The target was a DUF1643 domain-containing protein from Alphaproteobacteria.

Target sequence: MSAVLSPCENYRYRLERNVSMFGPVAAVIMVNPSTADAEVDDATIRRVVGFGKRLGWSKVIVGNVFAYRATDIRHLARASDPVGPDNAMHLREILEAAEVTIVAWGTLSKLPVGLREQWRIVSETAESLTVPLKCFGVTKDGHPRHPLMISYQTALEDWCGV

Starting binder sequence: SSEGLSRRERRRERRRERREARKLVEKIKKFIEENRGGNITPEMLLREFYEDVKKAGIDLKDFEKLMRLAKGKSNKEIIEIIKILLDFVKSLTQ

Co-folded model of the target and the binder:
């Protein structure tokens, strides 16, 4: 059980949860962190752990397109640097550590307009590392669905970008 | 069960499980040392650790899978299987 926060605690670069004694290490890359920390899960992290139990993951490593912590995604525009200075390094390490990588940042229309292309850094980093991406399905705009509102029975599928 | 608990209650529950996990780490280490030259059985593991695994919030299905892996194994092999449990419980103490 761990989380990597910035010293100011406005950024969460990485969160780890041990799910079971057996199975692959999984990464789940979402849009931005909310309230979960080293000790406490929020609703989204409980959902991710639930998928991990069904899919047989030993550990899940959670990363984000933006490391800035906000419960309201519209507040990302308030941060001078919503990505975070260390996020690129943590994303690379997460993608290198994982045996299966799920992207799940949801529809882009919920993001402030100026932030809607940042997902490409995740895709580009995964491509450079030859890491295949999976998802739990796509939104109408072709982006990978967020795990909160989907059935635990939803199958993983390949995600090739838009 | 943490369903329906407040954030503060969930934090307290997690801290309690972490304390139980720390106790379980030491208990597993002692068990390995005391039984290195012995004849460990899956029944001994179940009797020795079932309640501790439950108190640490560990999924009993994982523990049951561990017991199935231990069936018919040598003492050395069972110790390696117990180390899977030890490593997992250590990860909960962080």
């Amino acid at each position: 059980m761990s989380a990597v926060l910035s010293p100011c605690e406005n950024y969460r670069y990485r969160l780890e949860r041990n799910v079971s004694m057996f199975g692959p290490v999984a990464a789940v890359i979402m849009v931005n962190p909310s309230t979960a920390d080293a000790e406490v899960d929020d609703a989204t992290i409980r959902r991710v752990v639930g998928f991990g139990k069904r899919l047989g993951w030993s550990k899940v490593i959670v990363g984000n397109v933006f490391a800035y912590r906000a419960t309201d995604i519209r507040h990302l525009a308030r941060a001078s640097d919503p990505v975070g200075p260390d996020n690129a390094m943590h994303l690379r390490e997460i993608l290198e550590a994982a045996e299966v990588t799920i992207v799940a940042w949801g529809t882009l229309s919920k993001l402030p307009v100026g932030l809607r292309e940042q997902w490409r850094i995740v895709s580009e980093t995964a491509e450079s590392l030859t890491v295949p991406l999976k998802c739990f399905g796509v939104t109408k705009d072709g982006h990978p669905r967020h795990p909160l509102m989907i059935s635990y029975q939803t199958a993983l599928e390949d995600w090739c970008g838009v | 069960s943490s369903e329906g608990l407040s954030r503060r209650e969930r934090r307290r529950e997690r801290r309690r499980e972490r304390r139980e996990a720390r106790k379980l780490v030491e208990k597993i280490k002692k068990f390995i040392e005391e039984n290195r030259g012995g004849n460990i059985t899956p029944e001994m593991l179940l009797r020795e650790f079932y309640e501790d695994v439950k108190k640490a919030g560990i999924d009993l299905k994982d523990f049951e899978k561990l017991m199935r892996l231990a069936k018919g194994k040598s003492n050395k092999e069972i110790i390696e299987i117990i180390k899977i449990l030890l490593d997992f419980v250590k990860s909960l103490t962080q």

The structures and binding outcomes described here were all predicted by computation, not measured.

The first variant carried F63->M and was compared with the starting design, the initial reference. F63, in binder helix 3, only grazed target M21. With this edit in the sequence, predicted affinity was essentially unchanged, and the reference was kept. M63 made no stable contact with the target, and binder R7 stopped packing against target T35. The aromatic ring probably contributed little to the interface.

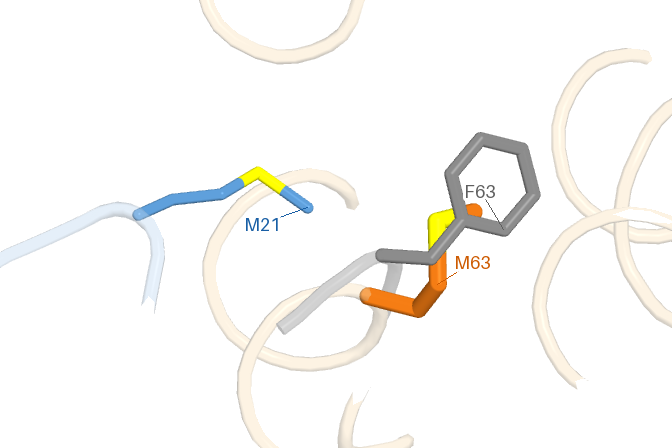
Binder edit F63->M near target M21, with the old side chain in gray, the new one in orange and the target residue in blue. Only one of the repeated predictions is pictured each time, with dashes for its possible hydrogen bonds; the description keeps to bonds found in a majority of the models.

D62->A replaced a helix 3 aspartate that packed against target loop residues S20 and M21 and hydrogen-bonded to the M21 backbone. The edit decreased the binder's predicted affinity and was discarded. The variant could not be placed reliably on the target. A carboxylate can accept a hydrogen bond from an exposed backbone amide, whereas a methyl group cannot, so alanine probably removed an anchor on this loop.

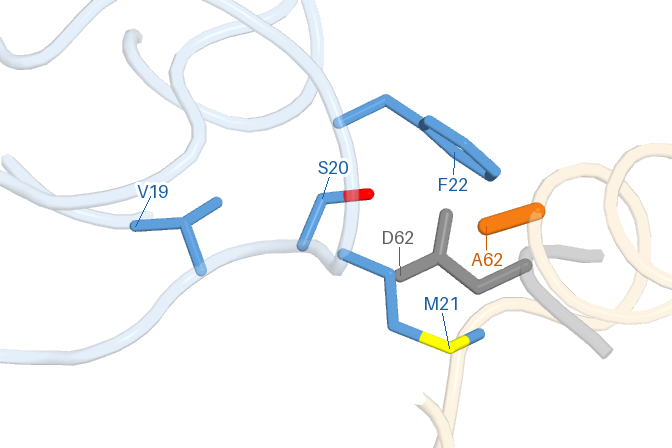
Binder edit D62->A with target V19, S20, M21 and F22.

R15->S/K65->F/F88->L altered three binder helices. R15 in helix 1 formed a salt bridge with target E39, K65 in helix 3 lay against target F22, and F88 in helix 4 covered the target stretch from N18 to M21. This binder was predicted to underperform the reference by a wide margin and was dropped. Its binding geometry was uncertain. Losing a charge pair and shrinking a broad aromatic contact were both plausible causes, but the edits could not be separated.

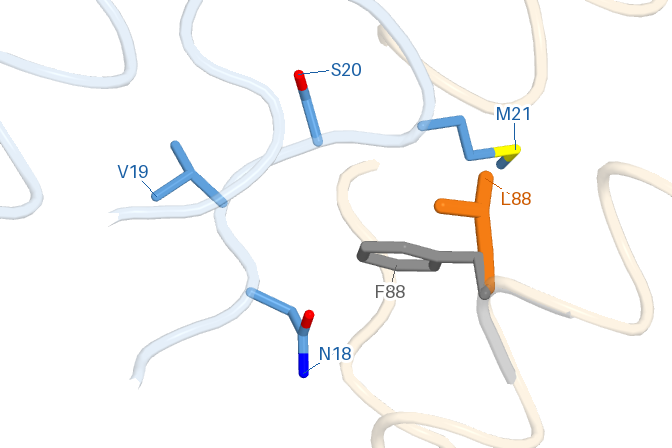
Binder edit F88->L, superimposed on the reference pose, with target N18, V19, S20 and M21.

In R18->H/L69->K/Q94->N, the original binder residues were an arginine paired with target E39, a leucine resting on target F22 and a terminal glutamine that brushed target M1. Once these edits were in place, predicted affinity was lower, and they were not retained. No dependable model of the complex emerged. Histidine is shorter than arginine and mostly neutral, so it may have failed to pair with E39, while lysine may have brought an unwelcome charge to the F22 ring.

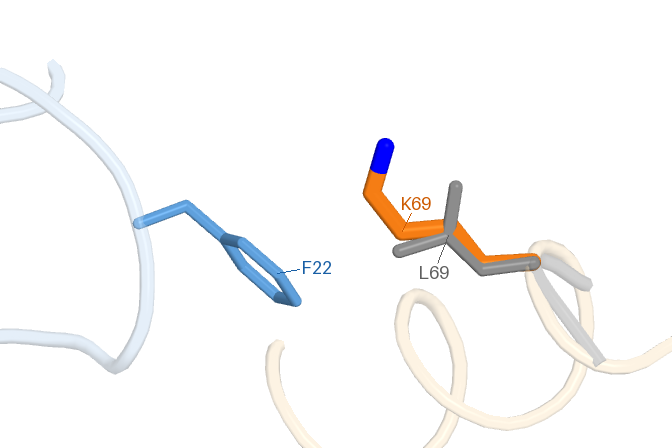
Binder edit L69->K, laid onto the reference pose, with target F22.

R11->Y/L69->M/Q94->K revisited two of those positions. Binder R11 formed salt bridges with target D37 and E39 and packed on E39 and V40, L69 contacted target F22, and Q94 lay at the fringe of target M1. The edits did not appreciably alter predicted affinity, so the reference stood. Y11 still packed against E39 but made no salt bridges, M69 kept the F22 contact, and K94 remained marginal. Binder R7 also lost its contacts with target T35. Methionine appeared to be an adequate nonpolar substitute for leucine, but the contacts did not explain why the polar losses cost so little.

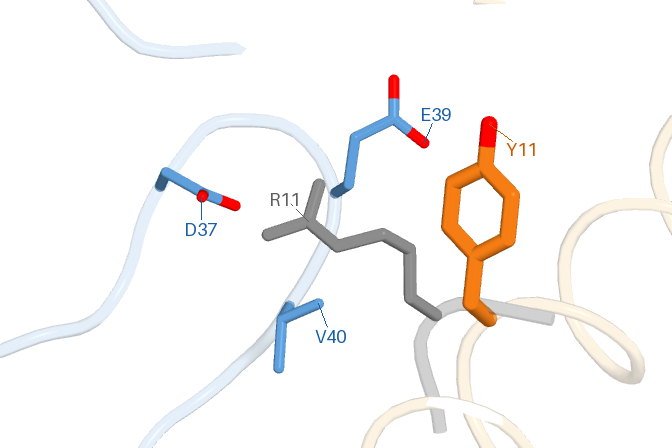
Binder edit R11->Y with target D37, E39 and V40.

The next variant was R7->E/R10->S/D62->H. Binder R7 hydrogen-bonded to the backbone of target T35, packed on T35 and V40, and paired with D37. Binder R10 lay near the like-charged target R46, and D62 held the backbone of target M21. The variant fell far short of the reference in predicted binding and was rejected. Its position on the target was unresolved. Glutamate at position 7 would be expected to repel D37, and histidine removed the carboxylate at 62. Either could have obscured any effect of S10.

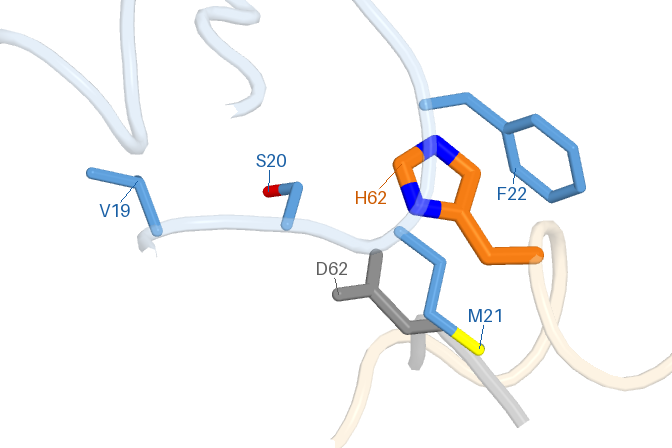
Binder edit D62->H with target V19, S20, M21 and F22.

R7->K kept the positive charge at the binder position that engaged target T35, D37 and V40. With lysine there, predicted affinity was about the same, and the reference was unchanged. K7 only skimmed T35 and V40, without the hydrogen bond or salt bridge, and the backbone hydrogen bond between binder S91 and target M1 also disappeared. The specific contacts of R7 therefore seemed dispensable, although a positive charge near this acidic loop may still have helped.

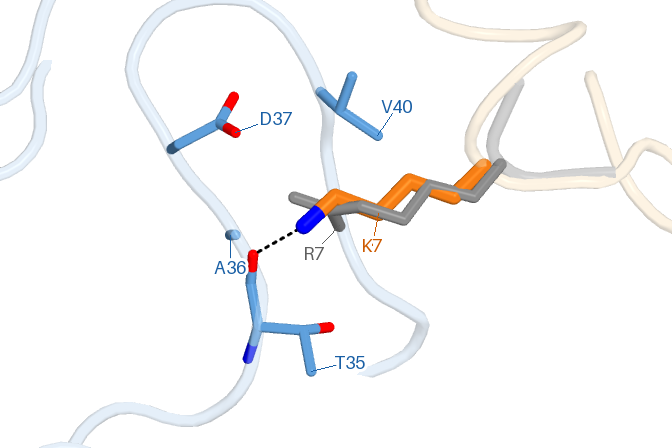
Binder edit R7->K with target T35, A36, D37 and V40.

R15->Y/I84->W/F88->Q replaced the binder's R15, which paired with target E39, and two helix 4 residues: I84, against target M21, and F88, across target N18 to M21. These edits sharply decreased predicted affinity and were set aside. The prediction yielded no trustworthy arrangement of the two chains. Tryptophan may have crowded M21, and glutamine offered a polar amide in place of a flat nonpolar face. As in the earlier variant that changed both R15 and F88, their contributions remained entangled.

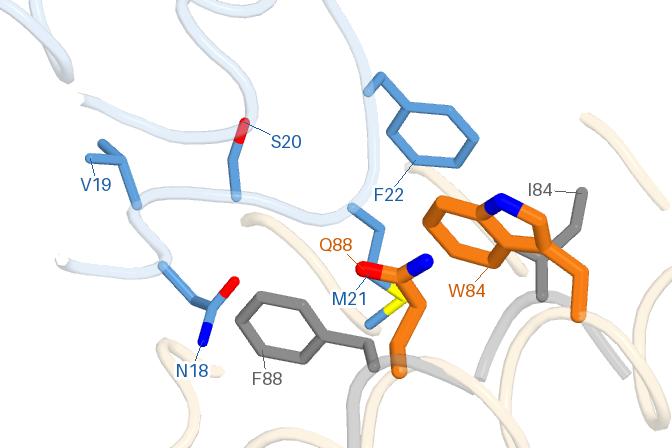
Binder edits F88->Q and I84->W, superimposed on the reference pose, with target N18, V19, S20, M21 and F22.

R10->Q changed only the helix 1 arginine that sat close to target R46. The resulting binder was predicted to outbind the reference by a large margin and became the new reference. Q10 packed against target V40 and hydrogen-bonded to the backbone of target D41. Elsewhere, binder D62 gained a hydrogen bond to target S20, while the R7 packing on target T35, the I84 packing on target M21 and the S91 backbone bond to target M1 were lost. Glutamine probably both relieved repulsion from R46 and supplied an amide able to reach the loop backbone. Serine had also removed the charge, but it was shorter and had come with other edits.

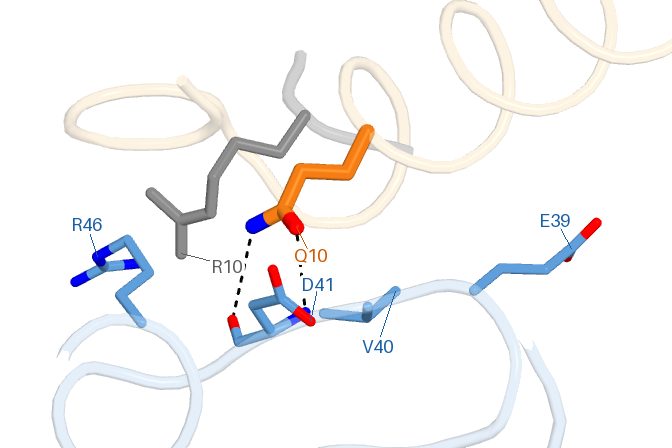
Binder edit R10->Q with target E39, V40, D41 and R46.

R14->L/D62->L/L92->Q was built on this new reference. Binder R14 packed against target M1 and E39 and formed a salt bridge with D41. Binder D62 packed along target S20 to F22, hydrogen-bonding to S20 and the M21 backbone, and L92 made glancing contact with target N18. With these edits, predicted affinity was much lower, and none was carried forward. The complex could not be modelled with confidence. Leucine side chains form neither salt bridges nor hydrogen bonds, so the binder probably lost polar anchors on both target loops.

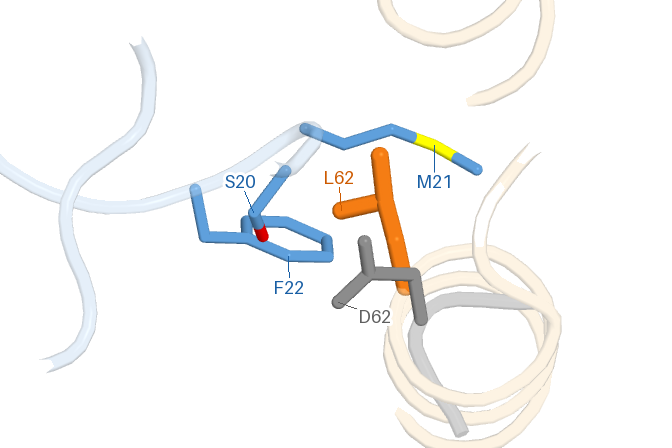
Binder edit D62->L, laid onto the reference pose, with target S20, M21 and F22.

In R14->E/K65->S/F88->W, the binder residues replaced were the arginine paired with target D41, the lysine lying on target F22 and the phenylalanine against target N18, S20 and M21. The combination greatly reduced predicted affinity and was discarded. No well-defined binding mode was found. E14 would have faced the acidic E39 and D41, serine was probably too short to cover F22, and tryptophan may have been too bulky for the space F88 filled. Any of these could have contributed.

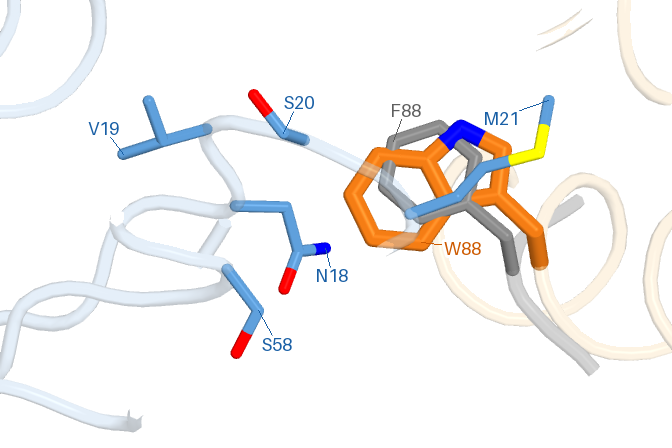
Binder edit F88->W with target N18, V19, S20, M21 and S58.

R68->A shortened a residue in binder helix 3 that had no persistent contact with the target. The variant roughly matched the reference in predicted binding and was not adopted. A68 likewise stayed clear of the target. Alanine suits helices, and the arginine apparently had no interfacial role to lose.

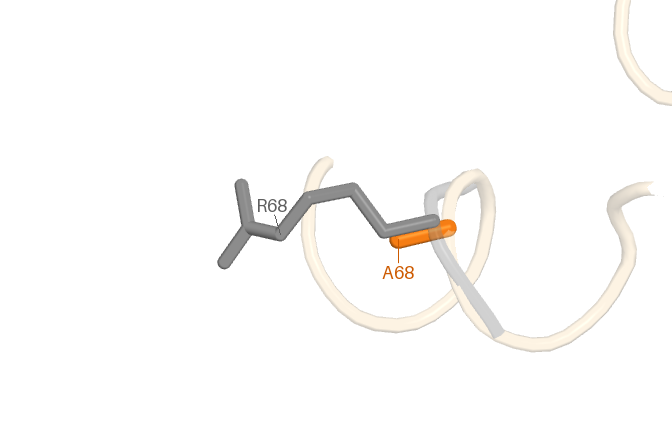
Binder edit R68->A, with no target residue close enough to be drawn.

E3->P/Q10->E/D62->F involved binder E3, a loop residue in slight contact with target R46; Q10, which engaged target V40 and the D41 backbone; and D62, on the target's S20 to F22 loop. Once they were replaced, predicted affinity was far lower, and the reference was retained. The variant had no reliable placement. Glutamate lacks glutamine's hydrogen-bond donor and would have added negative charge near target E39 and D41. Phenylalanine also removed the carboxylate at 62, a loss that had been unfavorable by itself, so the effect of E10 remained uncertain.

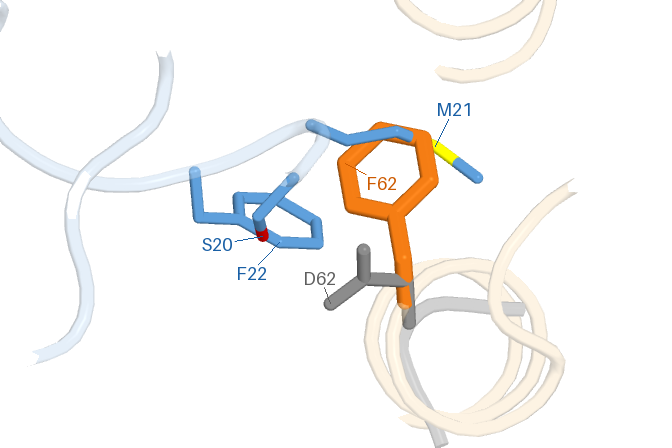
Binder edit D62->F, superimposed on the reference pose, with target S20, M21 and F22.

L92->N replaced a leucine near the end of binder helix 4 that only grazed target N18. The edit left predicted affinity about where it was and was not kept. N92 did form a hydrogen bond to N18. At the edge of an interface such a bond may merely replace one with water, which could explain the absence of a gain.

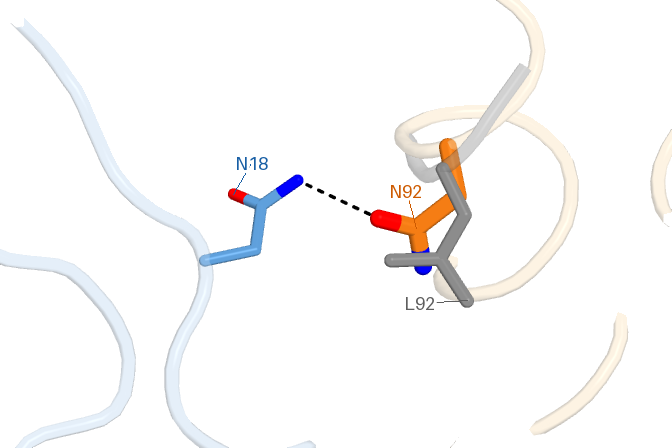
Binder edit L92->N with target N18.

In G37->N/L85->M/S91->A, binder G37 was a loop residue without stable target contacts, L85 packed on target M21, and S91 made a backbone hydrogen bond with target N18. This binder was predicted to outbind the reference and took its place. Binder N37 remained out of steady contact, M85 still packed on M21, and A91 only lightly touched target M1 and N18. The hydrogen bond from binder D62 to target S20 was lost. These contacts did not account for the gain. Flexible methionine might have fitted M21 better, or alanine might have stabilized helix 4, but no edit was tested alone.

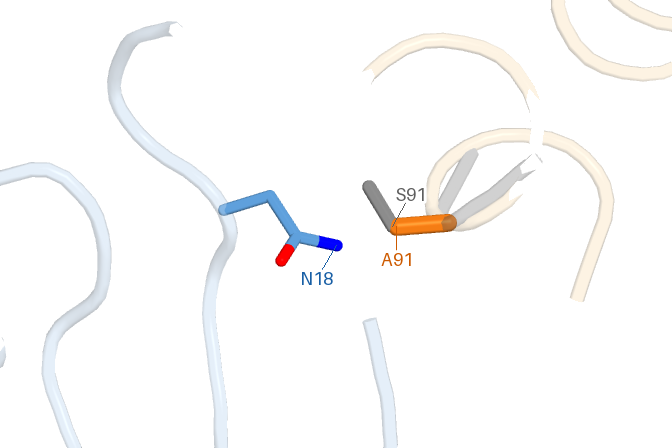
Binder edit S91->A with target N18.

S2->L/K55->A/M67->R changed peripheral positions. Binder S2 brushed target D41 and R46, while K55 in helix 2 and M67 in helix 3 had no lasting target contacts. With these edits, predicted affinity was essentially unchanged, and the reference stayed. L2 only grazed D41, and neither A55 nor R67 engaged the target. These positions probably lay too far from the main contacts to matter much.

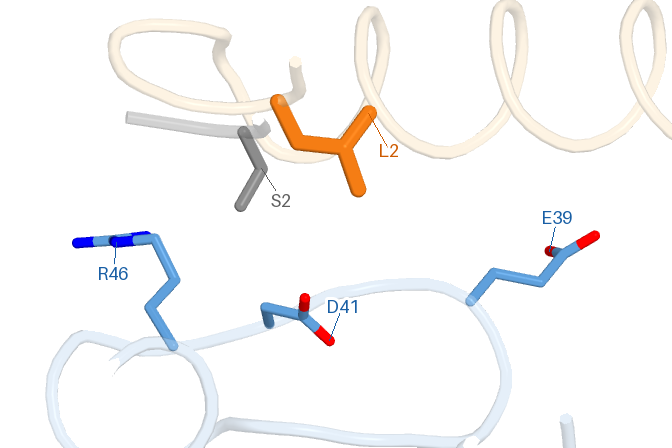
Binder edit S2->L with target E39, D41 and R46.

E3->G/L66->Y/A91->L replaced binder E3, at the margin of target R46; L66, packed against target M21 and F22; and A91, in light contact with target M1 and N18. The edits greatly decreased predicted affinity and were rejected. How this variant sat on the target could not be established. Tyrosine and leucine both added bulk beside the target's N18 to F22 segment, so crowding was a plausible, though untested, cause.

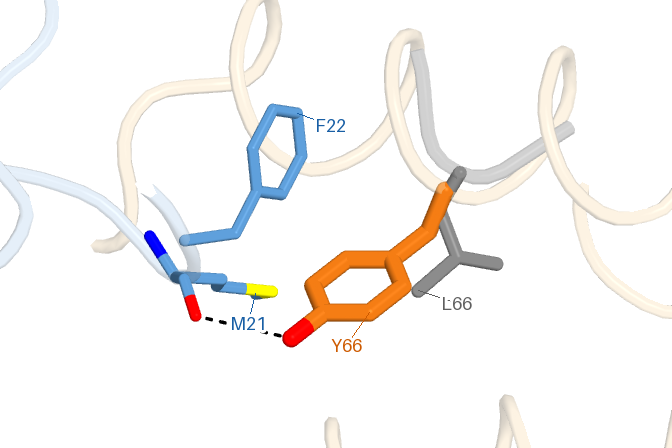
Binder edit L66->Y with target M21 and F22.

The best design overall carried R10->Q/G37->N/L85->M/S91->A. It was predicted to bind far better than the starting design, and its interface was modelled with confidence.

Final binder sequence: SSEGLSRREQRRERRRERREARKLVEKIKKFIEENRNGNITPEMLLREFYEDVKKAGIDLKDFEKLMRLAKGKSNKEIIEIIKIMLDFVKALTQ

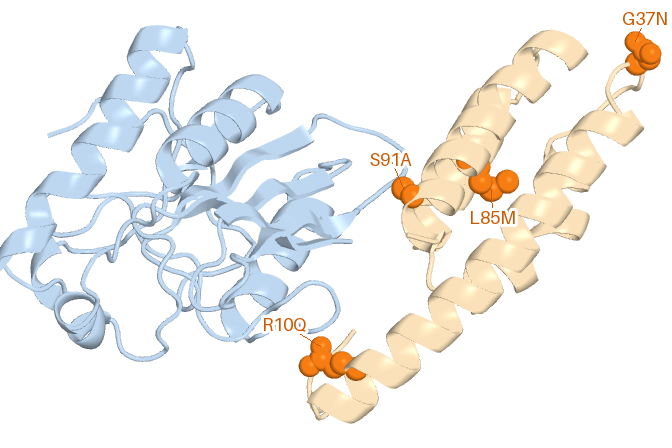
The whole final complex, with the target in pale blue, the binder in pale orange and the side chains that differ from the start as orange spheres.

Taken together, the predictions favored a binder that engaged two chemically different target loops. On the acidic loop from T35 to D41, binder helix 1 placed R7 against D37, R11 against D37 and E39, R14 against D41, and R18 against E39. Positions 7 and 11 tolerated lysine and tyrosine, respectively, whereas both variants that replaced R14 scored much lower, albeit with other edits present. Position 10 was the exception to the preference for positive charge. Close to target R46, the predictions favored neutral glutamine, which packed on V40 and bonded to the D41 backbone, and this was the only gain traceable to a single edit.

Around target M21 and F22, the predictions favored aspartate at binder position 62 to hold the loop backbone, together with medium-sized nonpolar side chains: L66, leucine or methionine at 69, I84 and M85. K65 lay against F22 and F88 spanned N18 to M21, and both appeared best left in place, although neither was edited alone. The clearest change to avoid was loss of D62. Combined edits also argued, less directly, against acidic residues facing the acidic loop, a charge at 69 and larger side chains at 66, 84, 88 or 91. The edits tried at binder positions 2, 55, 63, 67 and 68, and asparagine at 92, made little predicted difference.